# A minibinder against a bacterial pyridoxamine 5'-phosphate oxidase domain protein

## The starting interface

The starting design is a 79-residue minibinder that lays its third helix across the β-strands of its target, a bacterial pyridoxamine 5'-phosphate oxidase N-terminal domain-containing protein.

Target: MTHDLRELIQEVLEQGYLMSLATADSSGVWVSDVIYVHDDDLNIYWMSDPEVRHSQAVDQNNKAAGTITVSGIGEDNLGIQFEGEIERIDGPRYDLAVKHFAKRNKPEPEEDEDVLQGDSWYMLRPKKIQLTHERLFGFDKQTHEENL

Starting design: SFGDFDLRDLDGKGTLDESMMAEIREQVEAVANGEITMEEFVDYLAGLVDPELAQRIAQRVRQMMSAIKIMERLLKEDQ

The two are predicted to dock like this:
Amino acid sequence: MTHDLRELIQEVLEQGYLMSLATADSSGVWVSDVIYVHDDDLNIYWMSDPEVRHSQAVDQNNKAAGTITVSGIGEDNLGIQFEGEIERIDGPRYDLAVKHFAKRNKPEPEEDEDVLQGDSWYMLRPKKIQLTHERLFGFDKQTHEENL
Amino acid sequence: SFGDFDLRDLDGKGTLDESMMAEIREQVEAVANGEITMEEFVDYLAGLVDPELAQRIAQRVRQMMSAIKIMERLLKEDQ
């Protein structure tokens, strides 16, 4: 059976809840856990207060890295690690909010609801993604690269 | 500092007090800086918290360290 790597990465993104997001500022590397959603182009989105350190870091350096693990301890490892670039995106982006509320088991937001409440949307556009899927590939990480 | 993660989100039973959380955060920084190994960190946790909580903390720290290492490589490649 031939496996579509892009589909496998989408499945991990669908299963995961948090990512560990690494950013950099003048004080060095900082890592934060954020609840994310994704789209069909493998872009990763989250809401954050624009004043927190990982949000402020985006204005200094938009390069970022992240990891998502969906396997538990003692299970065949399943997850992704990735690198790319972050941008702040204009809101309110109701389409993203619907996904984000659903992931948190919250009711779908009303059409005119202030879904951000002072937060901003951020997007990571991955340039390189590596998949660990022990059941299918053992310890051989599979690499997906996006063209610019 | 290493980063920010909420130990309370991992401690669903509420077994960690402030002193334990502060000590665990200090050890997380030590493993991230290479002052202790991941094996030493796991041994430390096994002596302090129940096995399920230790596993959740250790797994989260591994994820965070992996993201840090990727970011450090990216920063070196820009130089």

All structures and effects on binding described here are a model's predictions, plausible estimates that have not been measured.

Along helix 3, the binder's Met64, Ala67, Ile68 and Met71 cover a stretch of target strands that includes Ser20, Ala22, Val29 and Val31. On either side, binder Arg60 and Arg73 form salt bridges with target Asp33 and Glu83, respectively. The binder's N-terminal loop runs beside target Trp30 and Val31. Mutations always refer to the binder, and each variant is built on the running best and compared with it.

## Helix 3 and the target strands

The variant combining Arg60Ser, Gln63Ile and Ile70Arg comes out behind the starting design in the prediction. Serine gives up the salt bridge to target Asp33, and isoleucine brings a nonpolar side chain against target Thr67 and Thr69. Binder Arg70 gains a hydrogen bond to target Gln130 but approaches the like charge of target Lys141. Any of these changes could contribute, and none is kept.

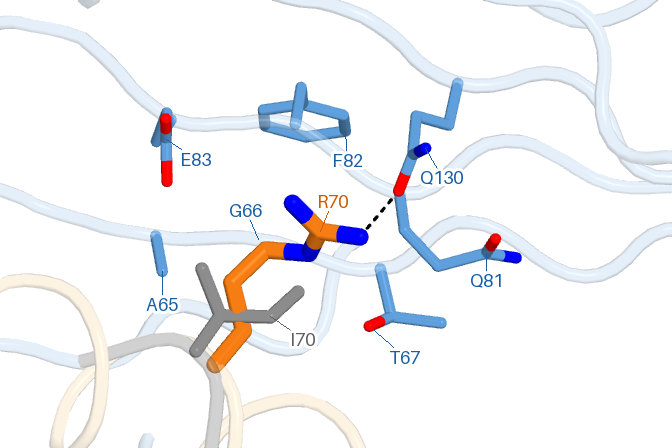
Ile70Arg near target Ala65, Gln81, Phe82 and Gln130, with the old side chain gray, the new one orange and target residues blue. Each close-up shows one of several predicted models, with close polar atoms joined by dashes; the description keeps to bonds found in a majority of the models.

Phe5Trp with Asp78Glu is predicted to improve binding and becomes the running best. The larger tryptophan rests on target Asp33, which phenylalanine only grazed, while glutamate keeps the contact with target Lys63. The loop also shifts: binder Ser1 and Gly3 take over from Asp4 in hydrogen bonding to the target backbone. The share of each mutation is unknown.

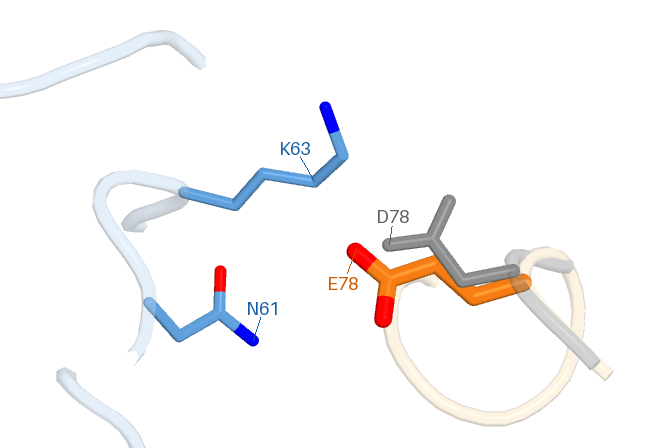
Asp78Glu beside target Asn61 and Lys63.

Ala67Arg with Leu75Phe is predicted to bind far worse, and the model finds no reliable placement for the binder. Beforehand, binder Ala67 lies against target Ser20 and Gly66, and binder Leu75 against target Ala24. A long, charged arginine probably cannot fit where a methyl group meets the sheet, although the phenylalanine may also contribute.

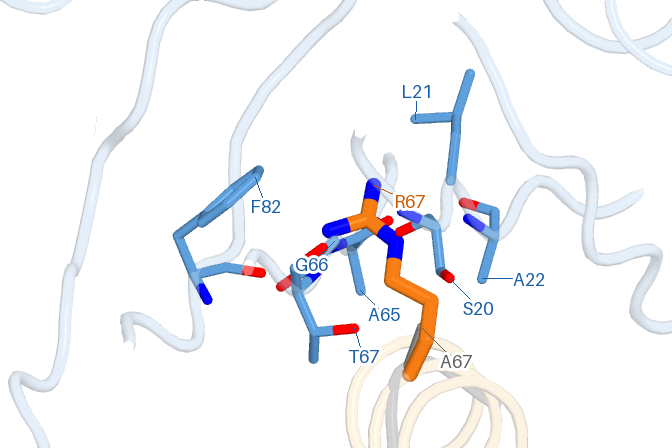
Ala67Arg laid onto the earlier design's pose, among target Ser20, Ala22, Gly66 and Thr67.

Together, Gln55Asn, Arg60Gln and Ile68Val come out ahead in the prediction, and all are carried forward. Binder Asn55 adds contact with target Gly72 and a hydrogen bond to the backbone of target Ile73. Glutamine replaces the salt bridge with hydrogen bonds to target Ser20 and Asp33, so a positive charge appears dispensable here. Valine still covers target Val29 and Val31, and binder Asp4 regains its backbone bond to the latter.

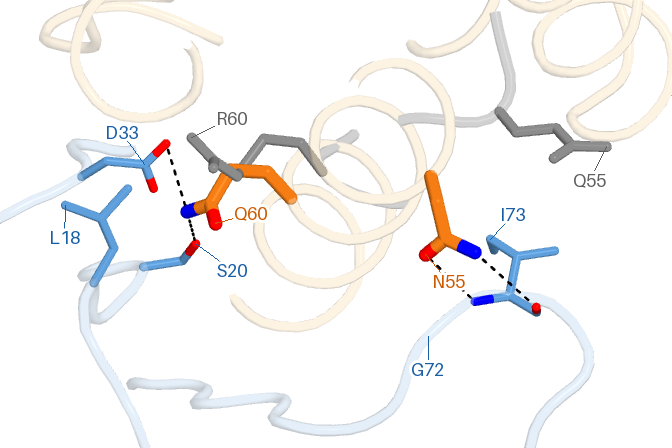
Arg60Gln and Gln55Asn with target Leu18, Ser20, Asp33, Gly72 and Ile73.

## The N-terminal loop and the flanks of the helix

Phe2Lys with Asp4Glu is expected to give a weaker binder. Previously, binder Phe2 leans on target Val31, while binder Asp4 contacts target Trp30 and pairs its backbone with target Val31 and Asp33. Both replacements leave those positions and only brush other parts of the surface. Lysine is a poor partner for valine, and the displaced loop plausibly accounts for the loss.

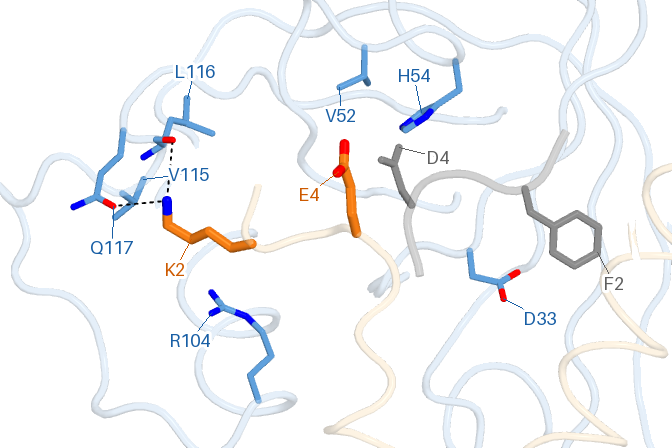
Asp4Glu and Phe2Lys, with the old binder laid onto the new pose, near target Asp33, His54, Arg104 and Gln117.

The pair Phe2Leu and Leu74Ile is predicted to be neutral, leaving the running best unchanged. Leucine preserves the nonpolar contact with target Val31 and adds a backbone hydrogen bond to it. Isoleucine still meets target Glu83 and also reaches target Lys63. Both sites seem to accept a conservative hydrophobic exchange.

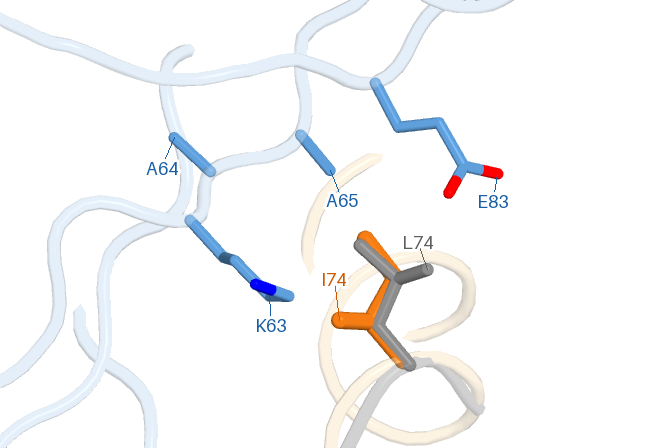
Leu74Ile beside target Lys63, Ala65 and Glu83.

Trp5Phe with Gln60Leu is predicted to be beneficial and gives a new running best. The restored phenylalanine now rests on target Asp33, as tryptophan did. Leucine gives up glutamine's hydrogen bonds but stays against target Leu18 and Asp33. A nonpolar side chain may suit the neighboring leucine better and cost less to remove from water, though its effect cannot be separated from the reversion.

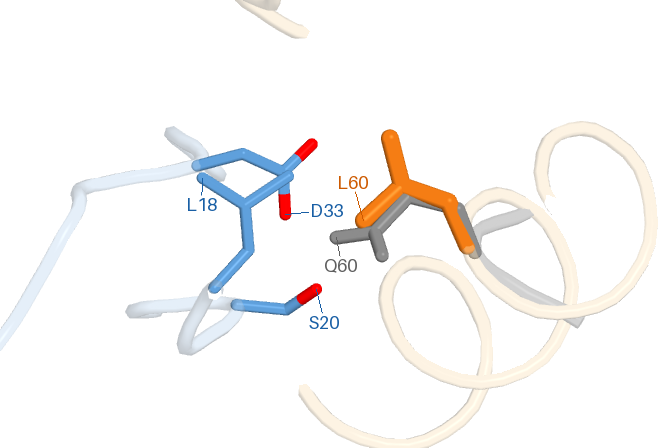
Gln60Leu with target Leu18, Ser20 and Asp33.

Phe5Met with Leu75Arg comes out level in the prediction and is not retained. Methionine largely withdraws from target Asp33, while arginine keeps leucine's contact with target Ala24. Near the end of the helix, arginine can probably offer its aliphatic stem to the target and leave its charge in solvent.

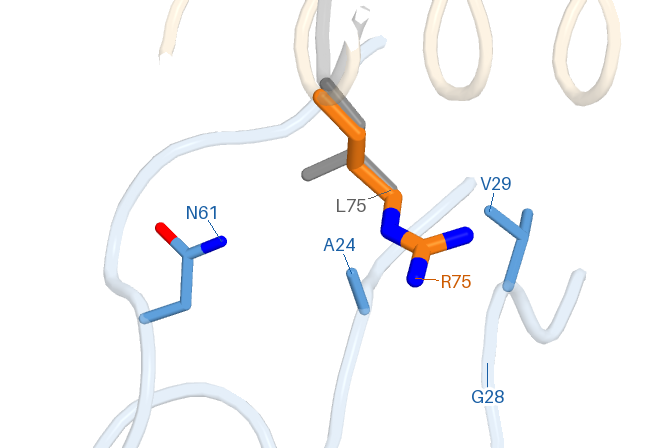
Leu75Arg near target Ala24, Gly28, Val29 and Asn61.

The combination of Phe2Leu, Asp4Arg and Glu78Gln is predicted to impair binding severely. The loop leaves target Trp30 and Val31, losing its backbone pairing, and binder Asp9 and Leu10 separate from target Leu18. Binder Gln78 exchanges contact with target Lys63 for a hydrogen bond to target Asn61. Since Phe2Leu was tolerated earlier, the charge reversal at binder position 4 is a likelier cause, though it is not isolated.

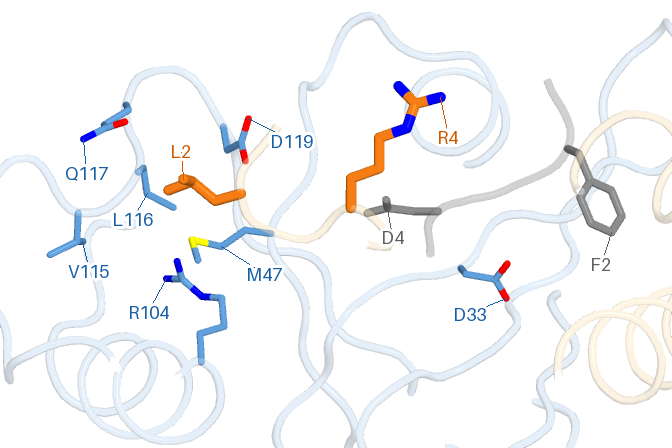
Asp4Arg and Phe2Leu, with the old binder laid onto the new pose, near target Asp33, Met47, Arg104 and Asp119.

## The helix face around target Ser20 and Ala22

Gly3Asn with Met71Trp falls far behind in the prediction. Asparagine gains contact with target Val31, but tryptophan loses methionine's reach to target Lys63, Ala64 and Ala65. It extends instead to target Ala24, which binder Leu75 no longer touches. A flexible methionine seems to span these strands better than a rigid ring, although replacing the loop's glycine may carry its own cost.

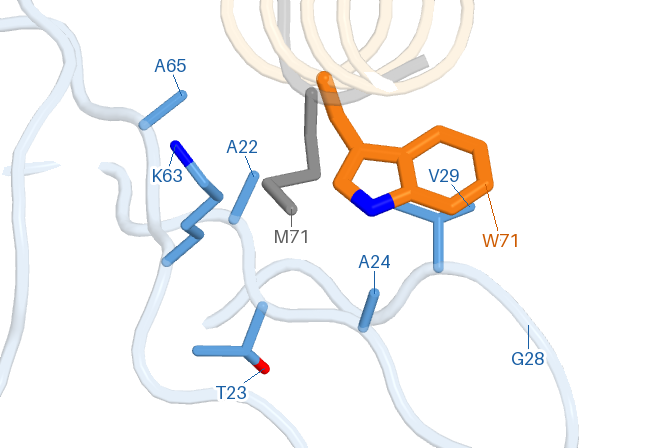
Met71Trp among target Ala22, Thr23, Ala24, Val29, Lys63 and Ala65.

A variant with Phe2Tyr, Leu60Val and Ala67Asp is expected to be a much weaker binder, and its position on the target is uncertain. The original side chains contact target Val31, Leu18 and Ser20, respectively. Aspartate would press a charge against the sheet where only alanine stood, making it the leading suspect, though the shorter valine and more polar tyrosine could add to the effect.

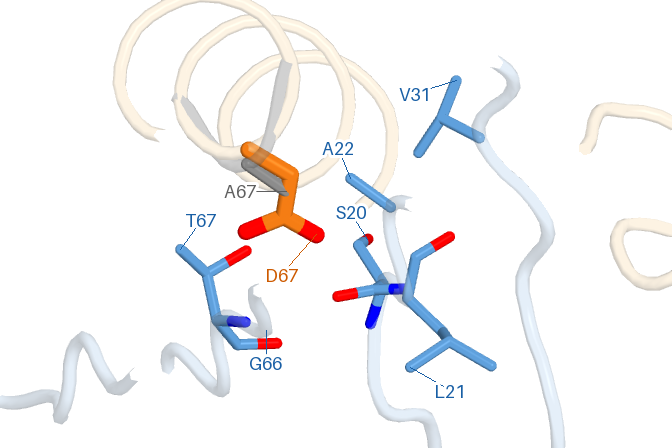
Ala67Asp laid onto the earlier design's pose, among target Ser20, Ala22, Val31 and Thr67.

Ser1Tyr, Asp9Asn and Ala67Thr together are predicted to be strongly deleterious. Threonine contacts more of the target, including Leu21, Ala22 and Ala65, and hydrogen bonds to target Thr67. Yet binder Gln63 loses its bond to the backbone of target Leu18, and binder Phe2 and Asp4 lose their packing on target Val31 and Trp30. The extra contacts may signify crowding, while the new tyrosine, now backbone-bonded to target Val31, may disturb the loop.

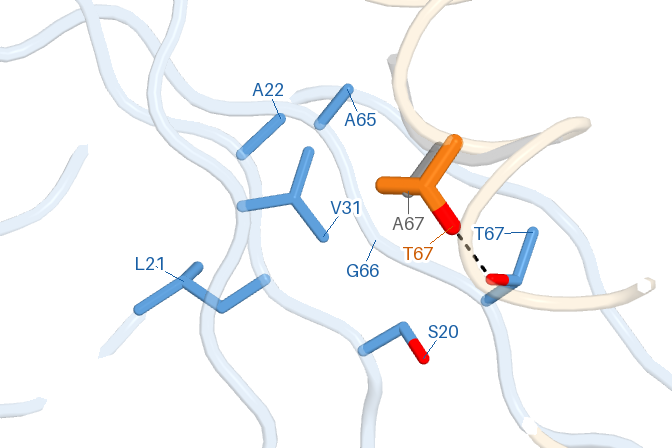
Ala67Thr among target Ser20, Leu21, Ala22, Ala65, Gly66 and Thr67.

## The surface near target Asp33 and the Ile73 loop

Asp9Glu with Leu60Met is predicted to bind about as well as the running best, which stays in place. Glutamate moves from target Leu18 to Ile35 and hydrogen bonds to target Tyr17. Methionine retains target Asp33 but loses Leu18. The gains and losses may offset each other, and leucine's exact shape appears unnecessary.

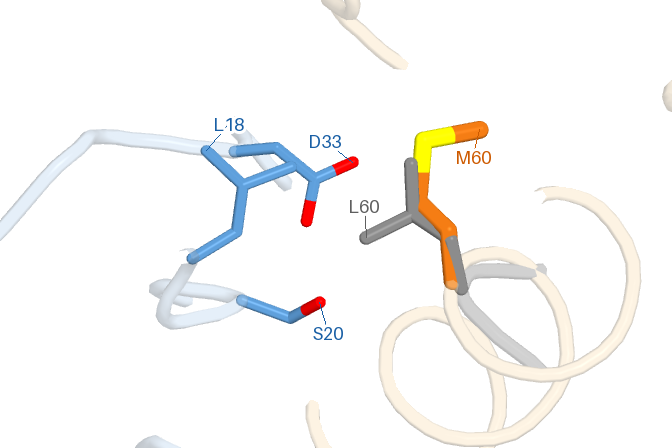
Leu60Met with target Leu18, Ser20 and Asp33.

Asn55Glu with Met64Gln is predicted to bind much worse. Glutamate keeps the hydrogen bond to the backbone of target Ile73 but brings its charge near target Glu75. Glutamine bonds to target Asp33, yet loses methionine's contact with target Ser20 and sets a polar group against target Val31. Binder Asp4 also loses its backbone pairing. Repulsion, poorer nonpolar packing and the loosened loop could all contribute.

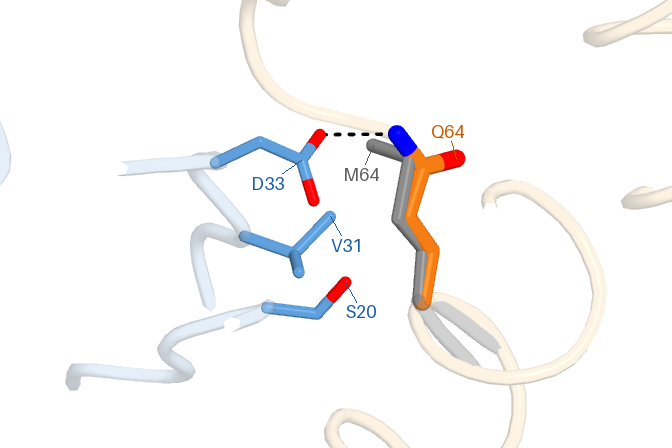
Met64Gln with target Ser20, Val31 and Asp33.

For Phe2Leu with Arg62Leu, the prediction is essentially neutral, and neither is adopted. Leucine again substitutes for phenylalanine on target Val31, suggesting that an aromatic ring is unnecessary. Binder position 62 only skims target Ile73 with either side chain.

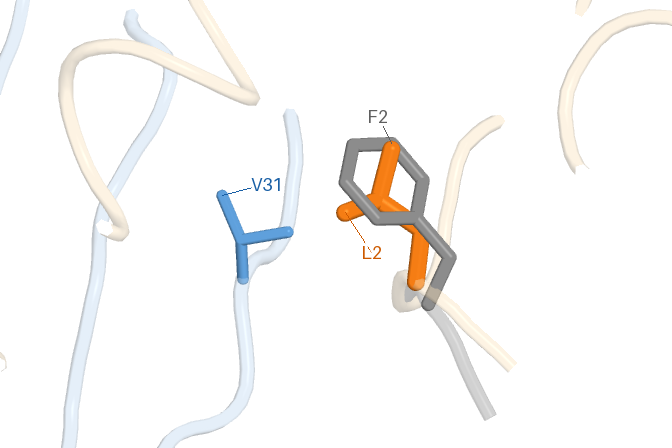
Phe2Leu against target Val31.

Asp9Ser, Met64Val and Ala67Asn together come out far behind in the prediction, with no dependable bound arrangement. Serine shortens a side chain that met target Leu18, and valine has less reach than the methionine spanning target Ser20, Val31 and Asp33. Asparagine enlarges binder position 67, as in the other variants that fared badly there, which again suggests crowding.

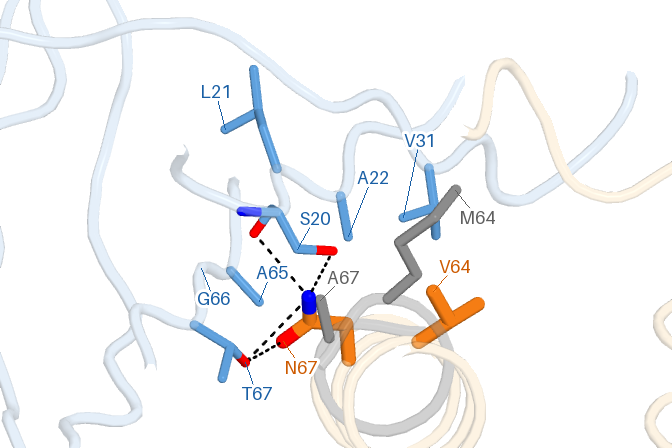
Ala67Asn and Met64Val laid onto the earlier design's pose, among target Ser20, Ala22, Val31 and Thr67.

## The complete interface

The best design overall is the one reached with Trp5Phe and Gln60Leu. It differs from the start by Gln55Asn, Arg60Leu, Ile68Val and Asp78Glu, and is predicted to bind far better, with a confidently modelled interface.

Best design: SFGDFDLRDLDGKGTLDESMMAEIREQVEAVANGEITMEEFVDYLAGLVDPELANRIAQLVRQMMSAVKIMERLLKEEQ

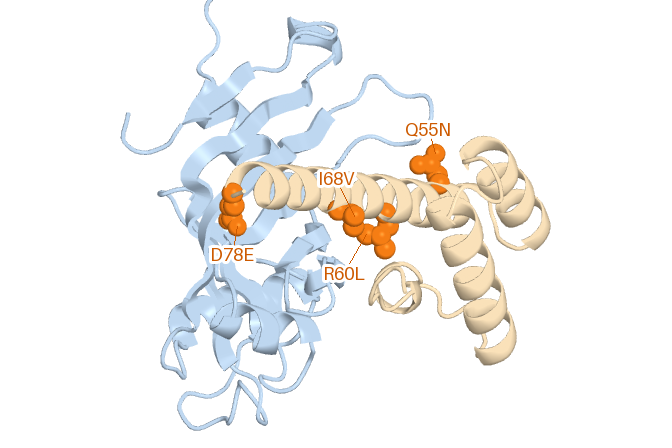
The whole final complex, with the target pale blue, the binder pale orange and the side chains that differ from the start as orange spheres.

The predictions favor a helix lying close against the target strands, with alanine at binder position 67, flexible methionines at 64 and 71, and a modest hydrophobic side chain at 68. Leucine or methionine suits binder position 60. Polar residues serve where they can pair: binder Gln63 bonds to target Ser20, Thr69 and nearby backbone, binder Asn55 and Gln59 to the backbone of the target's Ser71–Ile73 loop, and binder Arg73 to target Glu83. They also favor an N-terminal loop paired with the target strand, with phenylalanine or leucine at binder position 2 and aspartate at 4. Binder positions 5, 62, 74 and 75 appear more forgiving.

Because mutations always come in combination, the cautions are inferences. The predictions argue against anything larger than alanine at binder position 67, a bulky ring at 71, a polar or shorter side chain at 64, like charges near target Glu75 or Lys141, and changes that pull the loop off its strand. An added hydrogen bond does not appear to compensate for disturbing this close fit.